Tuning a nanobody against oyster lysozyme 3

The surface this nanobody covers is made mostly of helices and adjoining loops, with charged side chains, an aromatic patch and a glycine-rich stretch of accessible backbone. It belongs to the I-type lysozyme domain of lysozyme 3 from Crassostrea virginica. Every structure here is a model, and every verdict on binding is a prediction drawn from it rather than a measurement.

Target sequence: TGIVSQQCLQCICNVESGCKAIGCHFDVNSDSCGYFQIKEGYWHDCGSPGSSWRSCANDLACASKCVQAYMSRYIGFSGCSHSCESYARIHNGGPAGCKHTNTLGYWSHVHAQGCS

Starting nanobody: QVQLVESGGGMVQPGGSLRLSCAASGFTFSDYNMSWVRRAPGKGPEWVSTILDDGSMTYYADSVKGRFTISRDNAKNTLYLQMNSLKPEDTALYYCARNDKHSVFYVGGEHWGQGTQVTVSS

The predicted pose of the binder on its target:
């Protein structure tokens, strides 16, 4: 369990990978991996669960734990409400993502998965 | 080609101050978090400080909190570290590092400069 609801995690998972262990793919300036398309720095900031970044990202339980820990670390610093919108935008844009307009498109995709 | 060039290092006595600069080129500076990382003699890299891409938040290692101030000027593509109340244990090669938007504490970023030496001794 964690601060991000399971429904919200499912929506983000669907947007990122169709909620599958899709391996690593280059995204902008570095690889993003697995169910939630997690970058290596994200994995370190969530507490480095599992045996490695790539293996954790491609294991749904480990990747979910990483997302929960990441949001637990940064939601308070952000000053944003504790909502799926905030979590999705932080996932997409980093610790300040919930305040940046360039994450609103991403939220629109997550919202379309049935989350609010 | 991504380039990060650090400057401003030197020798100072304990209690002294230095201001490091990092000139960035070859990428959109304002899209990335930026960090200072240091490597003391015989030791691995140690994260020092991170500033978010828009400058809205700053983070510091406990060992430097209250003494060091990170800042950035996105119009000039420059990252700064003001170091006050320097101690012998601050002696290290200081690197400017580019981080993606998701990373604050990660020290293994894909691009580092060559570093600038800071030596604090009496």
């Amino acid at each position: 369990t964690g601060i991000v609801s399971q429904q919200c995690l499912q929506c983000i998972c669907n947007v990122e990978s169709g909620c599958k262990a899709i391996g690593c793919h280059f995204d902008v300036n570095s690889d993003s991996c697995g169910y939630f398309q997690i970058k290596e720095g994200y994995w370190h900031d969530c507490g480095s669960p599992g045996s490695s970044w790539r293996s954790c990202a491609n294991d749904l339980a480990c990747a979910s734990k990483c997302v929960q820990a990441y949001m637990s670390r940064y939601i308070g610093f952000s000053g944003c409400s504790h909502s799926c919108e905030s979590y999705a935008r932080i996932h997409n844009g980093g610790p300040a993502g919930c305040k940046h307009t360039n994450t609103l498109g991403y939220w629109s995709h997550v919202h379309a998965q049935g989350c609010s | 080609q991504v380039q990060l060039v650090e400057s401003g290092g030197g020798m100072v006595q304990p209690g002294g101050s230095l201001r490091l600069s990092c000139a960035a080129s070859g990428f959109t500076f304002s899209d990335y978090n930026m960090s200072w990382v240091r490597r003391a003699p015989g030791k691995g890299p140690e994260w020092v400080s991170t500033i978010l891409d828009d400058g809205s938040m700053t983070y510091y290692a406990d060992s430097v909190k209250g003494r060091f101030t990170i800042s950035r000027d996105n119009a000039k593509n420059t990252l700064y570290l003001q170091m006050n109340s320097l101690k012998p244990e601050d002696t290290a090669l200081y690197y400017c590092a580019r981080n993606d938007k998701h990373s604050v504490f990660y020290v293994g970023g894909e691009h580092w400069g060559q570093g600038t030496q800071v030596t604090v001794s009496s």

Numbering runs sequentially along each chain and follows no antibody scheme. At the start, the binder's CDR3 lays K101 through Y106 across the site, hydrogen bonding to target E40, D45 and Y70 and to the backbone of target H91 and N92. In CDR2, M57 and Y59 rest against target F77, while D54 hydrogen bonds to target H100. In CDR1, Y32 bonds to target N29. Each variant is made from the best design so far, called the parent sequence.

1. With D53→R, the predicted hold of the binder on the target is essentially unchanged. The CDR2 aspartate only grazes target H100, whereas arginine reaches the backbone of target G93 and hydrogen bonds to it. Binder L52 also meets target P95. The cost of ordering a long, flexible side chain may cancel these gains, and the edit is not kept.

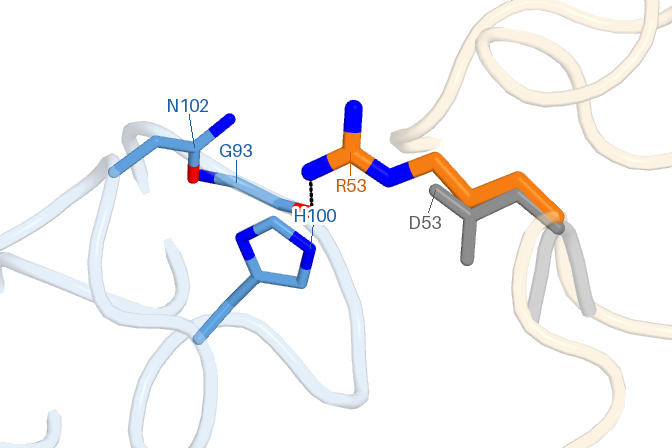
D53→R near target G93, H100 and N102, with the old side chain in gray, the new one in orange and target residues in blue. These views use one predicted model apiece and draw its polar contacts as dashes; only those that persist from model to model count as bonds in the text.

2. Binding after N99→S + F105→Y is predicted to be about the same. In CDR3, position 99 has no steady target contact with either side chain. Tyrosine at 105 keeps the backbone hydrogen bond to target D45 and the packing against R73, but no longer packs against D45 or Y74. Elsewhere, CDR2 gains contact with target S78, P95 and A96 while CDR3 loses packing at G93 and G94, which may be an even trade. The parent sequence stays.

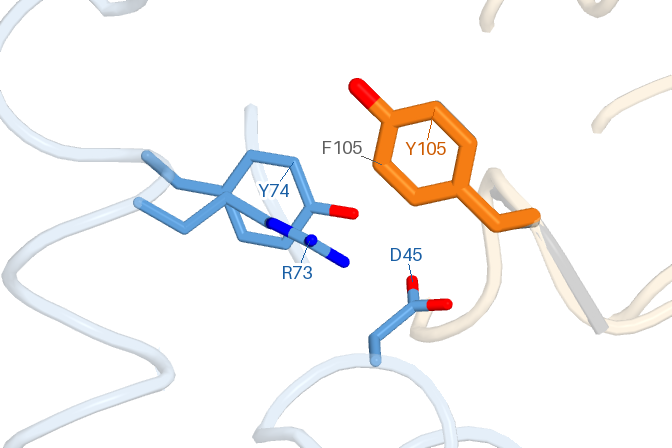
F105→Y beside target D45, R73 and Y74.

3. For Y59→W, modelled binding improves relative to the parent sequence. Tyrosine at this CDR2 position lies against target F77, and tryptophan extends across target Y74, F77 and P95. The larger ring probably buries more of this hydrophobic patch. Binder M57 also picks up target A96, although binder H102 loses its packing against G94. W59 is carried forward.

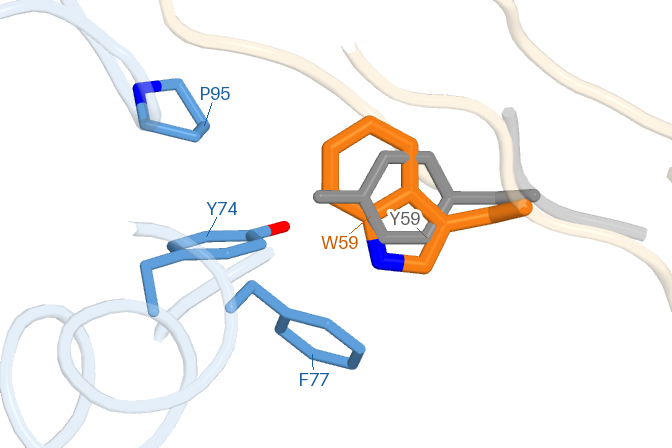
Y59→W with target Y74, F77 and P95.

4. On this prediction, D53→L + R98→A would make binding stronger. Leucine at 53 only brushes target H100, as aspartate does, and position 98 at the base of CDR3 has no steady target contact before or after. The changes appear elsewhere: binder D100 meets target K39, binder H102 regains target G94, and binder Y32 loses its packing against target N29. An indirect effect on loop shape is plausible, but neither edit can be credited alone. Both enter the parent sequence.

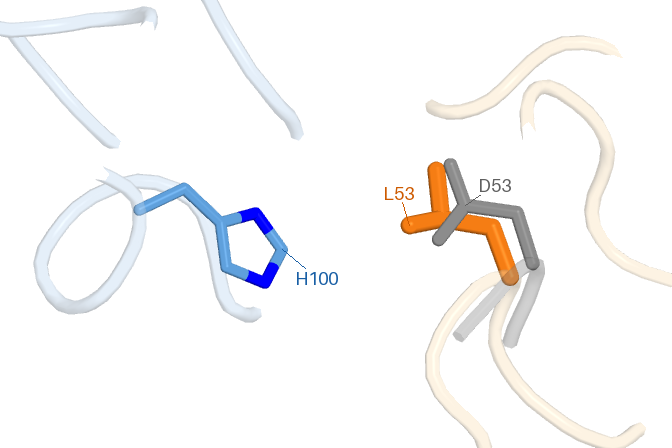
D53→L near target H100.

5. The S56→A edit is roughly neutral for predicted affinity. This CDR2 serine has only a glancing contact with target A96, and alanine has no steady one, so the hydroxyl seems to contribute little. Packing shifts around it, with gains at target N29 and S78 and losses at P95 and Y74. The parent sequence keeps serine.

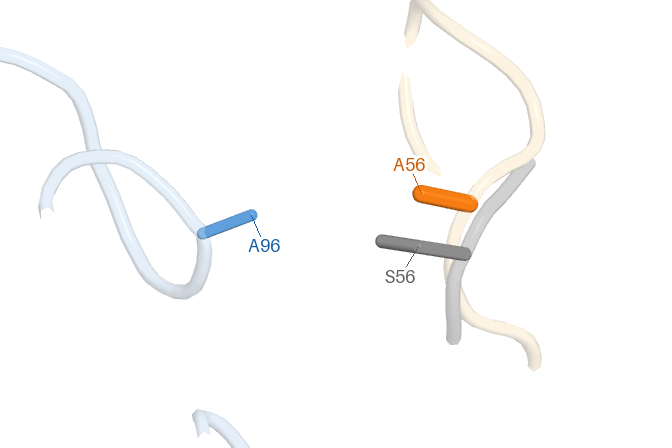
S56→A near target A96.

6. F105→Y, now on its own, leaves the nanobody predicted to bind much as before. Both rings keep the backbone hydrogen bond to target D45. In this parent sequence phenylalanine packs against target R73, and tyrosine adds D45 and Y74. Other binder residues gain packing at target N29, S78 and P95, so a longer set of contacts need not mean a better prediction. Either aromatic appears to serve, and F105 stays.

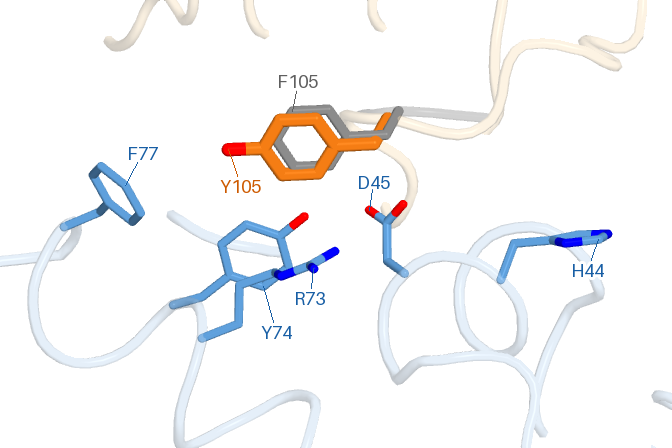
F105→Y among target H44, D45, R73, Y74 and F77.

7. With W59→Y, the binder's modelled hold on the target loosens. Tyrosine still touches target Y74 and F77, and neighbouring CDR2 residues even gain contact with target A96 and S78, so the contact partners alone do not explain the drop. The result does agree with variant 3, suggesting that the broader indole covers the same patch more fully. W59 is retained.

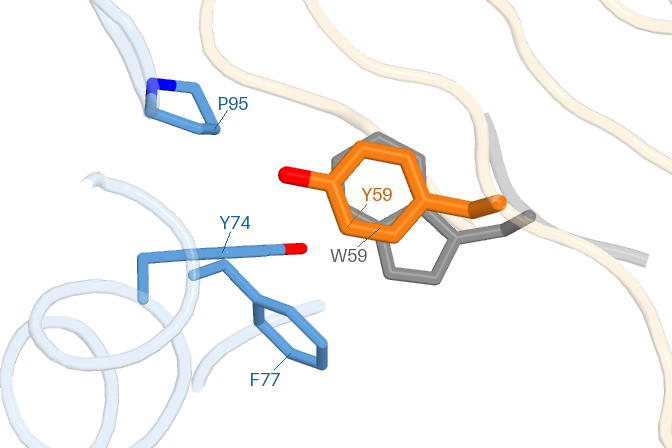
W59→Y with target Y74, F77 and P95.

8. Binding after K101→E is predicted to be weaker. Either residue at this CDR3 position lies against target G93, but binder D100 loses target K39 and binder H102 loses target G94, while binder L53 settles against target H100. A new negative charge next to binder D100, and near the target's backbone carbonyls, may unsettle the loop. Lysine stays.

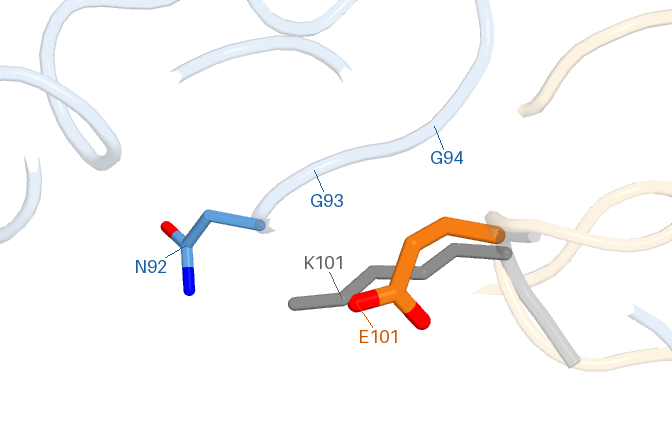
K101→E beside target N92, G93 and G94.

9. For L53→H, computed binding remains about level with the parent sequence. Leucine skims target H100, and histidine skims both G93 and H100. New contacts elsewhere, including a hydrogen bond from binder S103 to the backbone of target Y42, bring no clear benefit. Together with variant 1, this suggests a tolerant position on the rim of the interface. L53 remains.

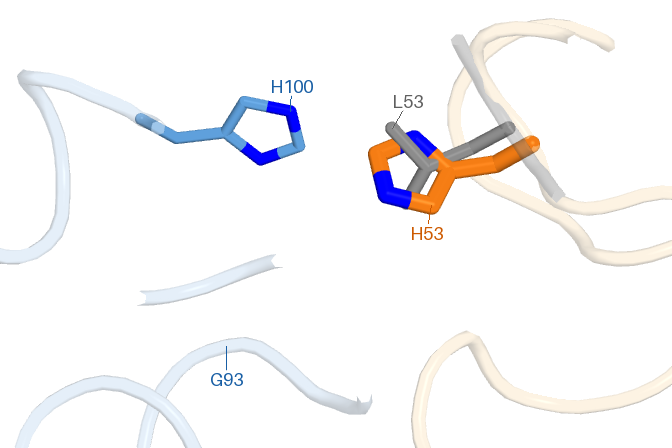
L53→H near target G93 and H100.

10. On this prediction, D54→L + K101→L would make binding far weaker. In the parent sequence, D54 hydrogen bonds to target H100 and K101 rests on target G93. The variant cannot be placed reliably on the target, so its contacts are unknown. Leucine cannot make the polar interactions of either original side chain, which is a plausible cause, but the effects of the edits cannot be separated. Neither is kept.

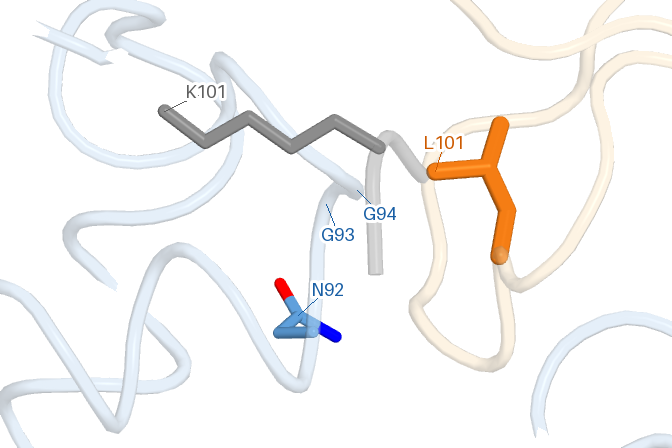
K101→L with target N92, G93 and G94, the old binder superimposed on the new pose.

11. The M57→L edit enhances predicted affinity for the target. Methionine in this CDR2 position touches target F77, P95 and A96, whereas leucine touches only F77, so added contact is not the explanation. A branched, less flexible side chain may fit against the phenyl ring with less loss of freedom. L57 joins the parent sequence.

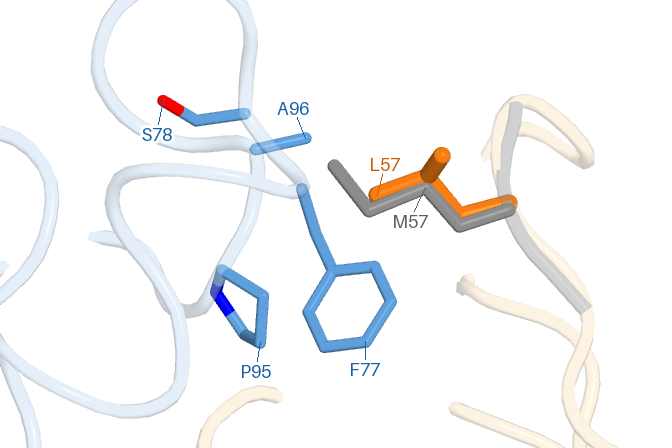
M57→L with target F77, S78, P95 and A96.

12. K101→G is predicted to make the nanobody bind far worse. In the current parent sequence, lysine hydrogen bonds to the backbone of target N92 and lies along G93. Glycine has only faint contact with target G93, G94 and P95. Binder F105 also loses target Y74, though binder H102 gains target K39. Removing the side chain probably costs an anchor and makes CDR3 more flexible as well. K101 stays.

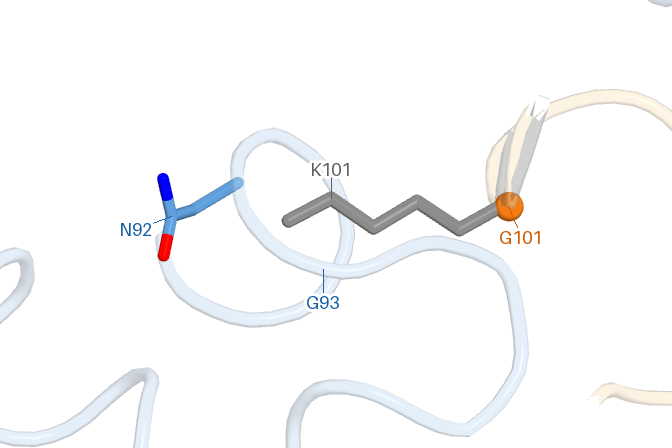
K101→G beside target N92 and G93.

13. With W59→L + F105→S, the predicted hold on the target loosens greatly. Leucine at 59 hardly reaches target Y74 and F77. Serine at 105 keeps the backbone bond and adds hydrogen bonds to target D45 and R73, but gives up the ring's packing against D45, R73 and Y74. Binder Y106 also loses its bond and packing with target E40, and binder D100 replaces Y32 in bonding to target N29. New polar bonds apparently cannot make up for the lost aromatic surface, although each edit's share is unknown. Both are discarded.

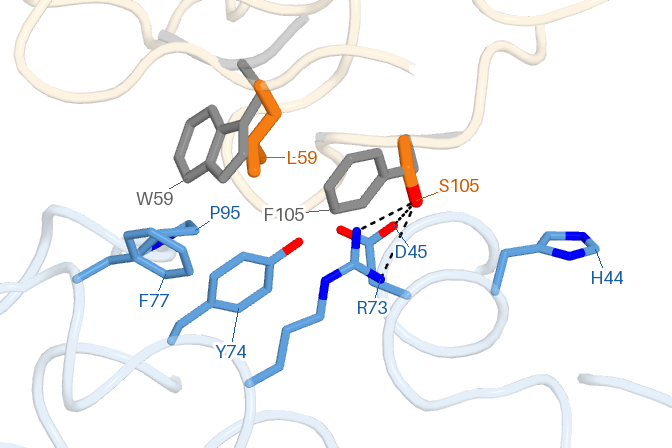
W59→L + F105→S among target H44, D45, R73, Y74, F77 and P95.

14. Binding after D54→K is expected to be weaker. The aspartate's hydrogen bond to target H100 gives way to simple packing. A carboxylate can accept a hydrogen bond from histidine and would be attracted to any positive charge on the ring, so lysine is probably the poorer chemical match. The parent sequence keeps D54.

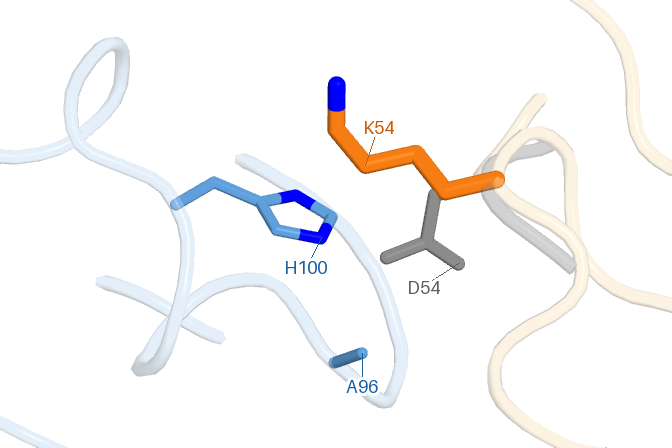
D54→K near target A96 and H100.

15. For E110→D, predicted binding is about the same as in the parent sequence. This CDR3 glutamate grazes target N29 and S30, and the shorter aspartate grazes only N29. Binder L52 and D54 gain packing against target A96 and H100, respectively. Keeping the charge at a peripheral position seems to disturb little, and the edit is not adopted.

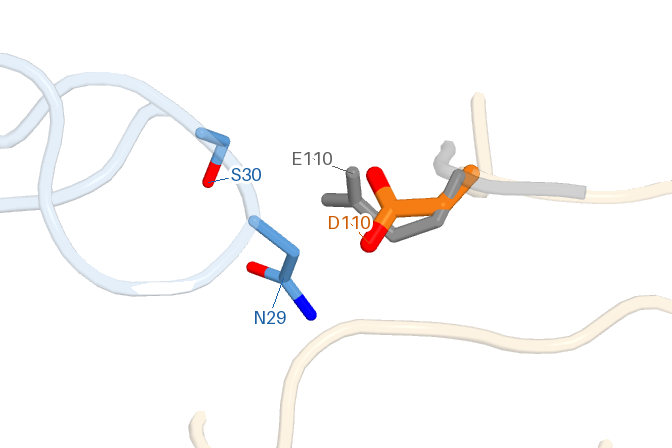
E110→D near target N29 and S30.

16. On this prediction, D54→H + L57→G would weaken binding. Histidine at 54 leans on target H100 without the hydrogen bond, and glycine at 57 all but loses target F77. Binder L52 shifts from target P95 to F77, binder W59 picks up P95, and binder D100 takes over Y32's bond to target N29. Either the lost bond at 54 or the lost packing at 57 could account for the decline. Neither edit is carried forward.

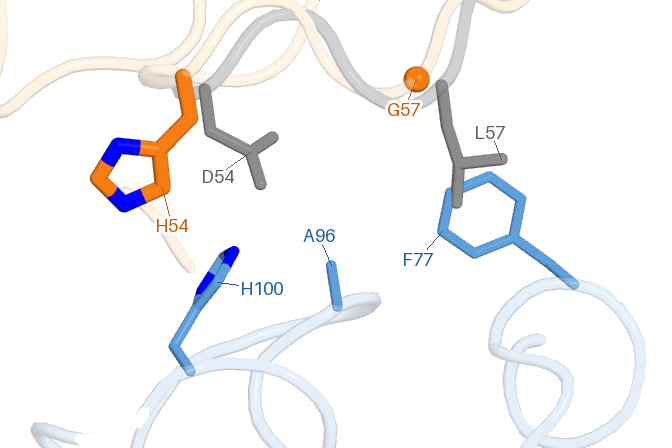
D54→H + L57→G with target F77, A96 and H100.

The best design overall is variant 11, which carries D53→L + M57→L + Y59→W + R98→A. It is predicted to bind far better than the starting nanobody, and its interface is modelled with confidence.

Final sequence: QVQLVESGGGMVQPGGSLRLSCAASGFTFSDYNMSWVRRAPGKGPEWVSTILLDGSLTWYADSVKGRFTISRDNAKNTLYLQMNSLKPEDTALYYCAANDKHSVFYVGGEHWGQGTQVTVSS

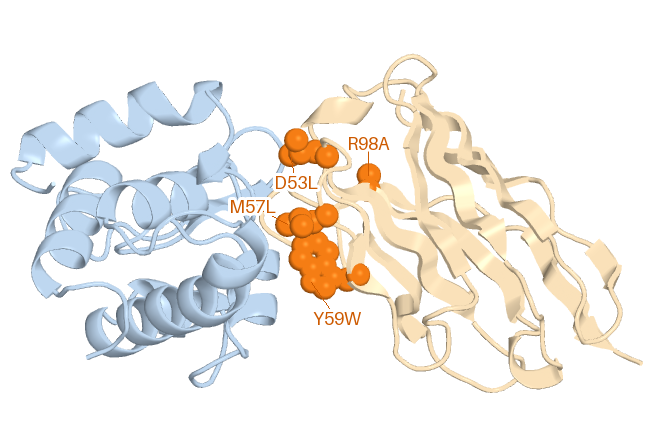
The whole final complex, with the target in pale blue, the binder in pale orange and the side chains that differ from the start as orange spheres.

The predictions favor a binder that covers the target's aromatic patch with well-fitted hydrophobic side chains. That means tryptophan at 59 against target Y74 and F77, leucine at 57 against F77, and phenylalanine or tyrosine at 105 against R73. On the polar side, they favor aspartate at 54 for target H100 and lysine at 101 for the target backbone around N92 and G93. Binder H102, S103, V104 and Y106 form much of the remaining interface, with Y32 at target N29, although no variant tests substitutes for them. L53 and A98 are favored as a pair, while binder positions 53, 56 and 110 tolerate the single edits tried.

The models argue against shrinking the ring at 59, reversing the charge at 54 or 101, removing the side chain at 101, or giving up the aromatics at 59 and 105 together, even in exchange for new hydrogen bonds.